# Computational maturation of a nanobody against a pyridoxamine 5'-phosphate oxidase putative domain-containing protein

The target is a pyridoxamine 5'-phosphate oxidase putative domain-containing protein from a marine sediment metagenome.

Target sequence: METSDYKEKDIVFALIEEFEHSKEKPNRPALIILKKEENNFLVCGFSHNEWKKAKNIKISNDSLKWGKLFAGASFINISKPKNIPINNIDYKIGEIEQEVYDIILIELSKPKKLRKNLTVIVKHITD

Starting nanobody (VHH), residues counted sequentially along the chain: QVQLVESGGGLVQAGGSLRLSCAASGRTVEFLSRGWFRQAPGKEREFVAAINWNGRSTYYADSVKGRFTISRDNAKNTVYLQMNSLKPEDTAVYYCAAAIFFDDDDVDEGDVDYWGQGTQVTVSS

Predicted structure:
Amino acid sequence: METSDYKEKDIVFALIEEFEHSKEKPNRPALIILKKEENNFLVCGFSHNEWKKAKNIKISNDSLKWGKLFAGASFINISKPKNIPINNIDYKIGEIEQEVYDIILIELSKPKKLRKNLTVIVKHITD
Amino acid sequence: QVQLVESGGGLVQAGGSLRLSCAASGRTVEFLSRGWFRQAPGKEREFVAAINWNGRSTYYADSVKGRFTISRDNAKNTVYLQMNSLKPEDTAVYYCAAAIFFDDDDVDEGDVDYWGQGTQVTVSS
């Protein structure tokens, strides 16, 4: 088995949350926000729909440096980043562009006090 | 990978001043909030001060307000803690911290993404 080297900006298929009352343990696409010590990562999850009571980043496949989001466009929940160990990561599915990652970091650094859902649409500018 | 290195700790007389520095490496650090925590012998680590990524918001524990000032120099990726009017109860190991976001209502060590190694500050009478 080959050890993968995951980095910031990678999109991975991973287990983000453990559901004690559920027999389902769905992996989902996740964006690696920070690579941390001891093979731990801060990640944000993707979904097809906006996350409720959350700040959302909407991206599409044209915001990826490589790879593909199977639904074409996805929402990233940046209100609840999660720490996960490397063993929760299944495999890489892509990488976002640097300028998209920078915008996400800036949005993550802003206050998260929400009364309603907020969605920031991030587009990639290709030269 | 973000790494944080504290410096400037030492022994100082009560009423004196000391300036701690926290140098950071890694590109991501310029987007992070930075802060200081401290741990006195036999006590839990406690929040001291924080500054957001663009330097516009600062937060202080009540025990240090008016005496300590946090600042950042983004060109050097360095955060400073100016400690004035030091008291023996300020004696502790001071830890530099970095996080995506520190909540201004409730700064908690559980929010910290990166820690420094710590620097000892000893305030003698």

The structures are models, and every effect on binding reported here comes from a computed interface score rather than from an experiment.

## 1. Trial 1: W53→R and I100→L

Two mutations are made together in the starting design. W53, in CDR2, packs against I106 and S109 of the target and hydrogen-bonds to S109; it becomes arginine. I100, in CDR3, sits against the target's L34 and L108; it becomes leucine.

The double mutant is expected to be a stronger binder, and it becomes the best design so far. L100 keeps its contact with L34 and now reaches L42, while R53 makes only marginal contact with I106 and S109. Leucine has the same size and greasiness as isoleucine but a different branching, which may suit this hydrophobic patch. The contacts do not show what arginine contributes, and the two effects cannot be separated.

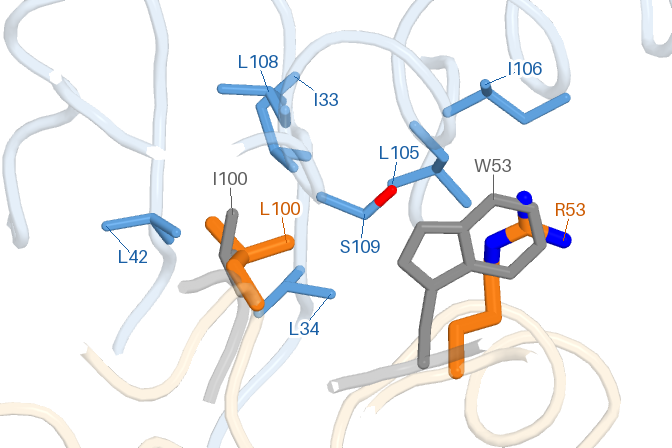
Close-up of W53→R and I100→L near target residues L34, L42, I106, L108 and S109, with the old side chains in gray, the new ones in orange and the target's residues in blue. The close-ups each come from a single predicted structure, whose polar contacts are dashed; the discussion ignores those that don't recur across predictions.

## 2. Trial 2: L100→G

The next mutation returns to position 100 in CDR3, where L100 packs on L34 and L42 of the target. Glycine replaces it, leaving no side chain at all.

Predicted affinity decreases sharply, and the best design so far stays as it was. The model no longer places the binder reliably, so no new contacts can be described. Since this is a single mutation, the loss can be assigned to position 100. It probably reflects the missing hydrophobic side chain, which glycine cannot replace.

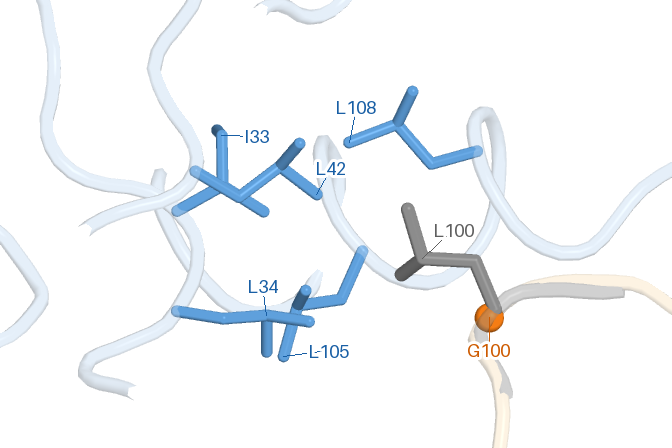
Close-up of L100→G, with the variant laid onto the earlier design's pose, near target residues L34, L42, L105 and L108.

## 3. Trial 3: L100→M and D111→S

Here L100, still resting on the target's L34 and L42, is changed to methionine, another hydrophobic residue of similar size but with a flexible, unbranched chain. At the same time D111, also in CDR3 and without a steady target contact, is changed to serine, which removes a negative charge.

The pair is predicted to be deleterious, though less severely than the glycine variant, and it is not carried forward. M100 still packs on L34 and L42, and S111 touches nothing steadily. The differences appear elsewhere: T28 loses its hydrogen bond to E8 and leans on Y101 and L105 instead, F31 leaves D102, and F101 exchanges K110 for P81. The contacts at the mutated positions do not explain the result, and neither mutation can be blamed alone.

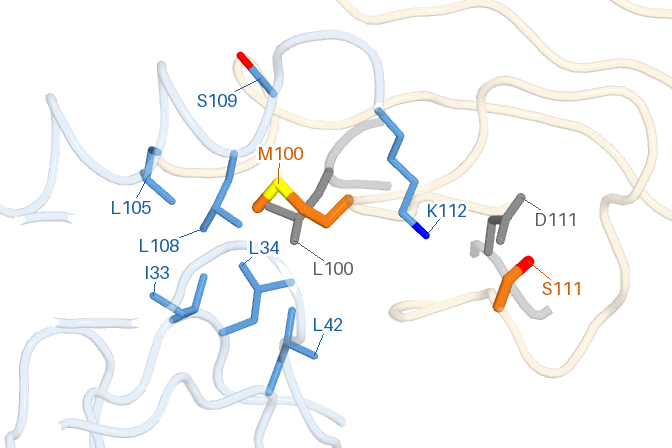
Close-up of L100→M and D111→S near target residues L34, L42, L108 and K112.

## 4. Trial 4: F101→V

F101, the neighbour of L100 in CDR3, packs on K110 and P111 in a loop of the target. Valine takes its place, still hydrophobic but much smaller and no longer aromatic.

The modelled interface improves, and the variant becomes the best design so far. V101 packs on S109 and K112 rather than on K110 and P111, and D103, further along the same binder loop, now also packs on K112. A smaller side chain may fit this part of the surface better than a bulky ring does. With only one mutation made, the predicted gain belongs to position 101.

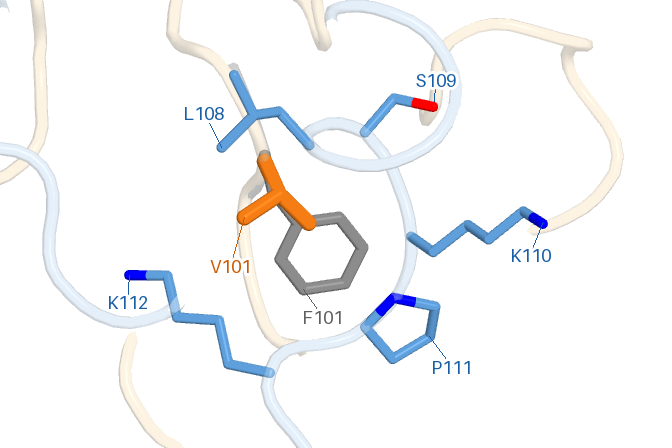
Close-up of F101→V near target residues S109, K110, P111 and K112.

## 5. Trial 5: D113→E

D113, near the end of CDR3, packs on the target's L34 and K36 and forms a salt bridge with K36. The mutation to glutamate keeps the negative charge and lengthens the side chain by one carbon.

This variant is expected to be a stronger binder than its parent and is carried forward as the best design so far. E113 retains both the packing and the salt bridge and adds a contact with L42; R53 in CDR2 also packs on I106 now. The likely reason is reach: the longer chain can touch another hydrophobic residue without giving up its charge pairing with the lysine.

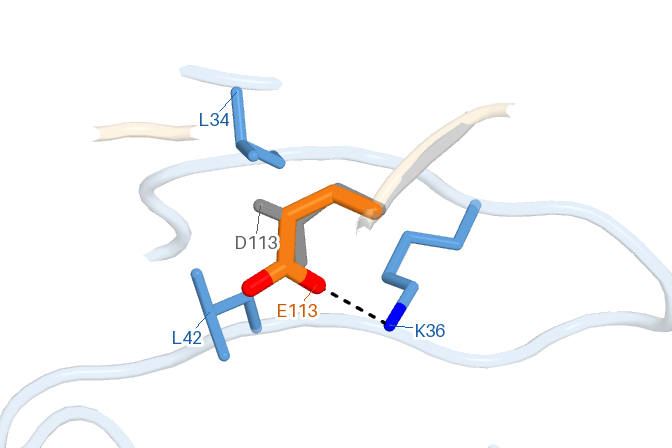
Close-up of D113→E near target residues L34, K36 and L42.

## 6. Trial 6: V107→I and D108→T

Two adjacent CDR3 residues change together. V107 becomes isoleucine, a slightly larger hydrophobic residue, and D108 becomes threonine, which is polar but uncharged. Neither original residue has a steady contact with the target.

Predicted binding is essentially unchanged, and the best design so far is kept. I107 and T108 also lack steady contacts, which fits the flat result: this stretch of the loop seems to lie away from the target surface.

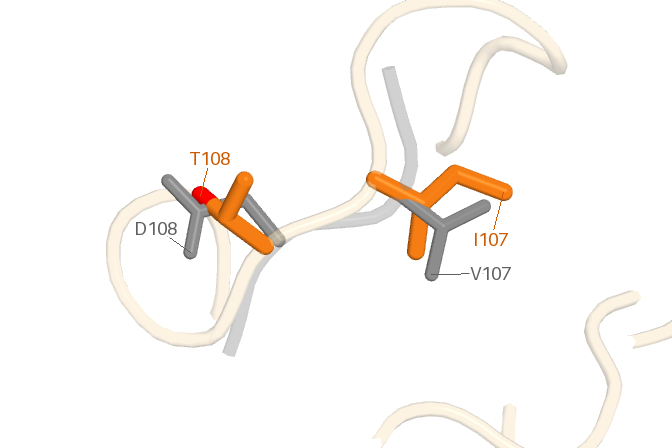
Close-up of V107→I and D108→T, where no target residue is close enough to be drawn.

## 7. Trial 7: T28→R and D103→Y

These mutations fall in different loops. T28, in CDR1, hydrogen-bonds to E8 of the target and becomes arginine. D103, in CDR3, packs on P111, and its side chain hydrogen-bonds to the backbone of K112; it becomes tyrosine.

Predicted affinity falls by a large margin, so the parent is retained. No reliable pose remains from which to read new contacts. Tyrosine removes a negative charge from a lysine-rich part of the target, which may contribute. Arginine is long and positively charged, and its charge alone would not be expected to clash with E8. The trial cannot say which mutation does the damage.

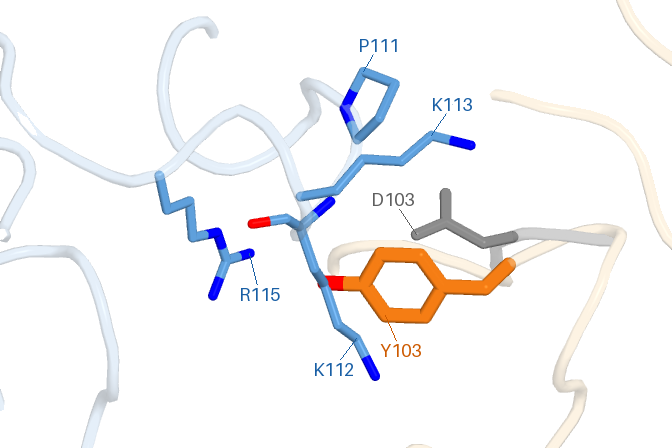
Close-up of D103→Y, with the variant laid onto the earlier design's pose, near target residues P111, K112, K113 and R115.

## 8. Trial 8: D103→S and D105→E

D103, with its packing on P111 and its side-chain hydrogen bond to the backbone of K112, is tested again, this time as serine. D105, two residues on in CDR3 and without a steady target contact, becomes glutamate in the same variant.

The combination is expected to be a weaker binder, and the best design so far does not change. S103 has no steady target contact, while position 105 has none before or after. The lost contacts at 103 are therefore the more likely cause, since serine is shorter than aspartate and uncharged, but the pairing leaves some doubt.

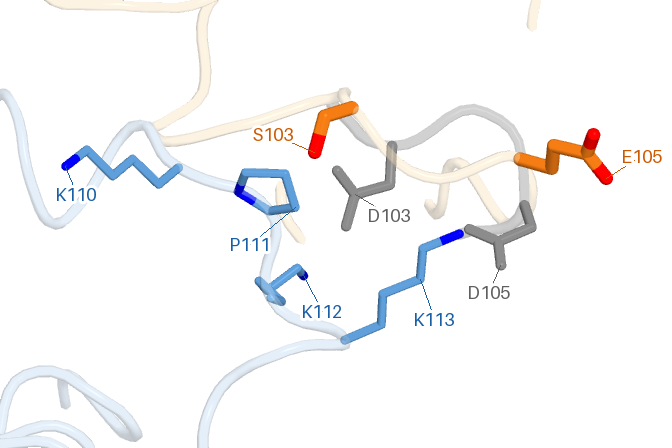
Close-up of D103→S and D105→E near target residues K110, P111, K112 and K113.

## 9. Trial 9: D108→T

The threonine mutation at position 108 in CDR3 now appears alone. As before, D108 has no steady contact with the target.

It is predicted to be neutral, and the parent is kept. T108 makes no steady contact either. The result agrees with the earlier double mutant and suggests that the charge at this position matters little to the modelled interface.

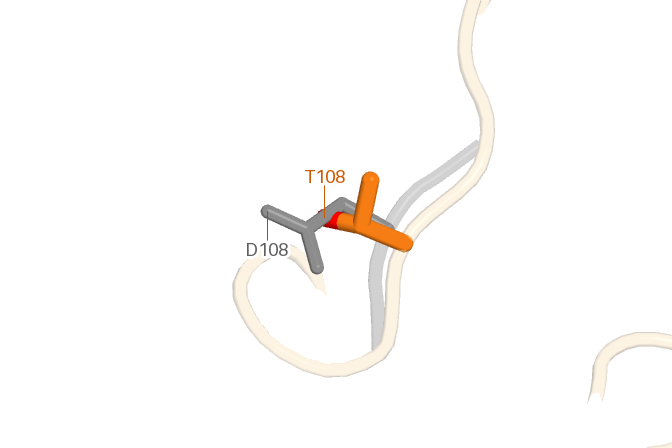
Close-up of D108→T, where no target residue is close enough to be drawn.

## 10. Trial 10: R56→D

R56 lies in CDR2, three residues after R53, but has no steady target contact of its own. Aspartate shortens the side chain and reverses its charge.

The computed score barely moves, and the best design so far remains in place. D56 is as free of target contacts as R56 was. Even a reversal of charge appears to be tolerated here, presumably because the side chain is too far from the target to matter.

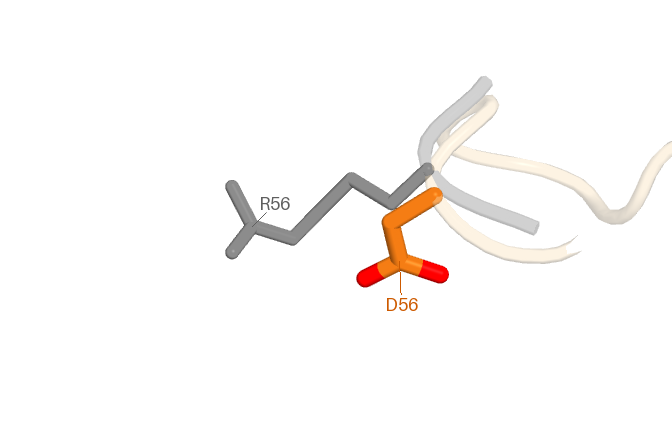
Close-up of R56→D, where no target residue is close enough to be drawn.

## 11. Trial 11: E113→W and Y114→E

Two neighbouring contact residues at the end of CDR3 are replaced together. E113 packs on L34, K36 and L42 and forms the salt bridge with K36; it becomes tryptophan. Y114 packs on L34 and K36, and its side chain hydrogen-bonds to the backbone of K35; it becomes glutamate.

The modelled interface deteriorates severely, and the variant is set aside. Its pose is too uncertain to give contacts. The swap moves the negative charge from 113 to 114 and puts an aromatic ring where the acid was, so both the charge pairing with K36 and the tyrosine's packing are probably disturbed. Their separate costs remain unknown.

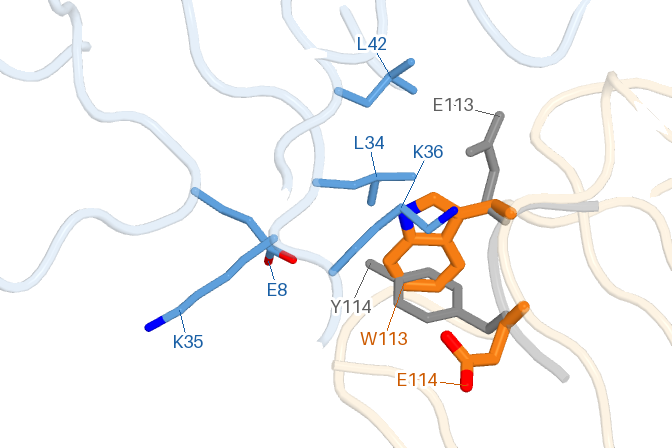
Close-up of E113→W and Y114→E near target residues L34, K35, K36 and L42.

## 12. Trial 12: D106→S

D106 belongs to the middle of CDR3 and makes no steady contact with the target. Serine removes its charge and shortens it.

Predicted binding is unchanged, and the best design so far stands. S106 is likewise without steady contact. R53 no longer packs on I106 in this model, a small difference that seems to carry little weight. The neutral result is consistent with a residue that faces away from the target.

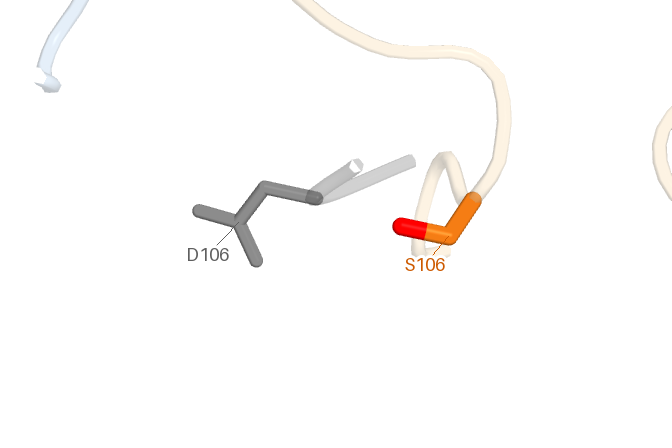
Close-up of D106→S, with the old binder laid onto the new pose, where no target residue is close enough to be drawn.

## 13. Trial 13: L100→H

In the current parent, L100 packs on three target leucines, L34, L42 and L108. Histidine replaces it, bringing a polar aromatic ring.

The mutation is predicted to be strongly deleterious, and the parent is retained. The model offers no dependable pose for the variant. A polar ring is probably a poor match for a pocket lined with leucines, and because the change is made alone, the predicted loss belongs to position 100.

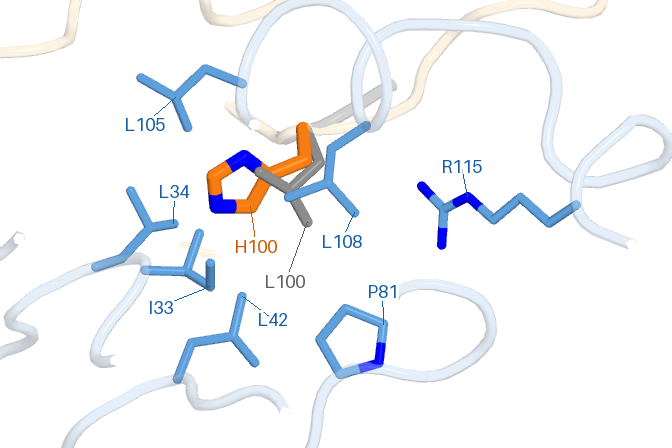
Close-up of L100→H, with the variant laid onto the earlier design's pose, near target residues L34, L42, L105 and L108.

## 14. Trial 14: R53→K and E113→L

R53 in CDR2 packs on I106 and S109 and hydrogen-bonds to S109; lysine keeps its positive charge. E113 in CDR3, with its packing on L34, K36 and L42 and its salt bridge with K36, becomes leucine, which is hydrophobic and uncharged.

The double mutant is expected to be a much weaker binder and is not carried forward. K53 packs only on S109, and L113 only on L42. T28 gains packing on L34 but loses its hydrogen bond to E8, R27 leaves Q98, and L100 leaves L34. Leucine cannot form a salt bridge with K36, which probably hurts, though the share due to lysine at 53 is unresolved.

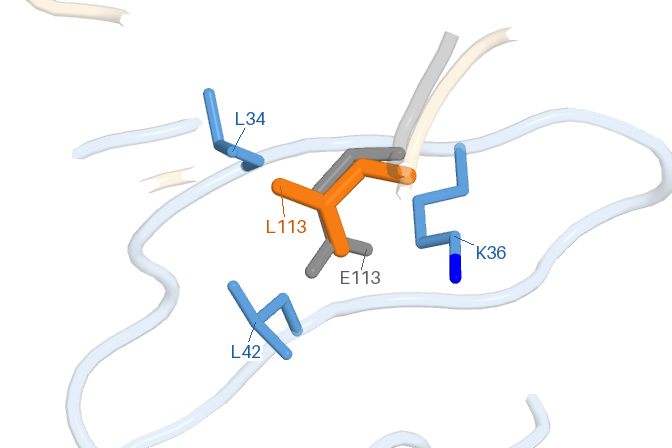
Close-up of E113→L near target residues L34, K36 and L42.

## 15. Trial 15: F31→K and L100→T

F31, in CDR1, packs on D102, L105 and I106 along a target helix, and it becomes lysine. L100, with its three leucine contacts, becomes threonine, which is smaller and more polar.

Predicted affinity drops heavily, and the best design so far is unchanged. No trustworthy pose is available for the variant. Both mutations replace a hydrophobic side chain with a more polar one where the target offers hydrophobic residues, a plausible reason for the loss, but their contributions cannot be divided.

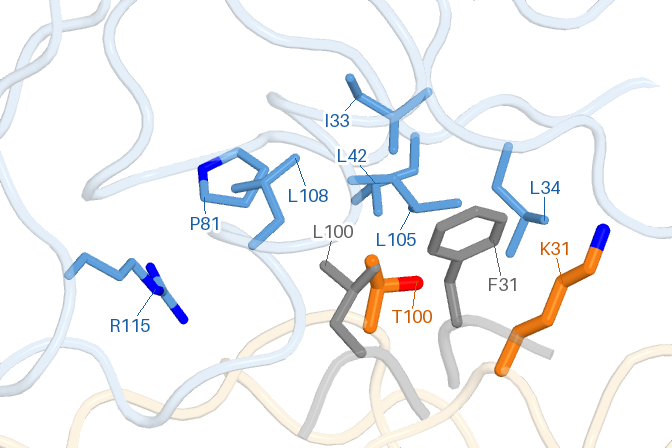
Close-up of F31→K and L100→T near target residues L34, L42, L105 and L108.

## The final design and what the target wants

The overall best is the design reached in trial 5, which carries W53→R, I100→L, F101→V and D113→E. It is predicted to bind far more strongly than the starting nanobody.

Final sequence: QVQLVESGGGLVQAGGSLRLSCAASGRTVEFLSRGWFRQAPGKEREFVAAINRNGRSTYYADSVKGRFTISRDNAKNTVYLQMNSLKPEDTAVYYCAAALVFDDDDVDEGDVEYWGQGTQVTVSS

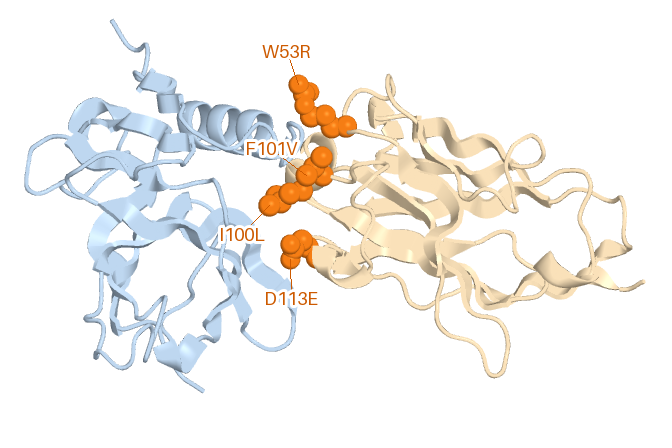
The whole final complex, with the target in pale blue, the binder in pale orange and the side chains that differ from the start shown as orange spheres.

The predictions favor a binder whose CDR3 places a hydrophobic side chain at position 100, against L34, L42 and L108 of the target. Leucine is the best choice tried. Glycine and histidine each fail alone in the predictions, while methionine and threonine appear only in weaker pairs. At 101, compact valine is favored over phenylalanine.

The target's lysines call for acids. Glutamate at 113 pairs with K36 and is favored over aspartate; tryptophan and leucine there occur only in much weaker double mutants. Aspartate at 103 contacts P111 and K112, and both variants lacking it are predicted to be worse, though each carries a second mutation. D111 forms a salt bridge with K112 in the final model, but its value is not isolated. Y114, which packs on L34 and K36, also seems worth keeping, with the same reservation.

In CDR1, R27 pairs with D102, T28 hydrogen-bonds to E8, and F31 covers L105 and I106. R27 is never varied, and the other two change only within losing pairs, so their importance is inferred mainly from contacts. Arginine at 53 belongs to the favored design, but its own effect is not isolated.

Positions 56, 106 and 108 tolerate the single mutations tried, and 107 tolerates isoleucine alongside a change at 108. They offer freedom rather than predicted affinity. What the predictions advise against is removing the hydrophobic side chain at 100 or making it polar, and, more tentatively, giving up the acids that face the lysines.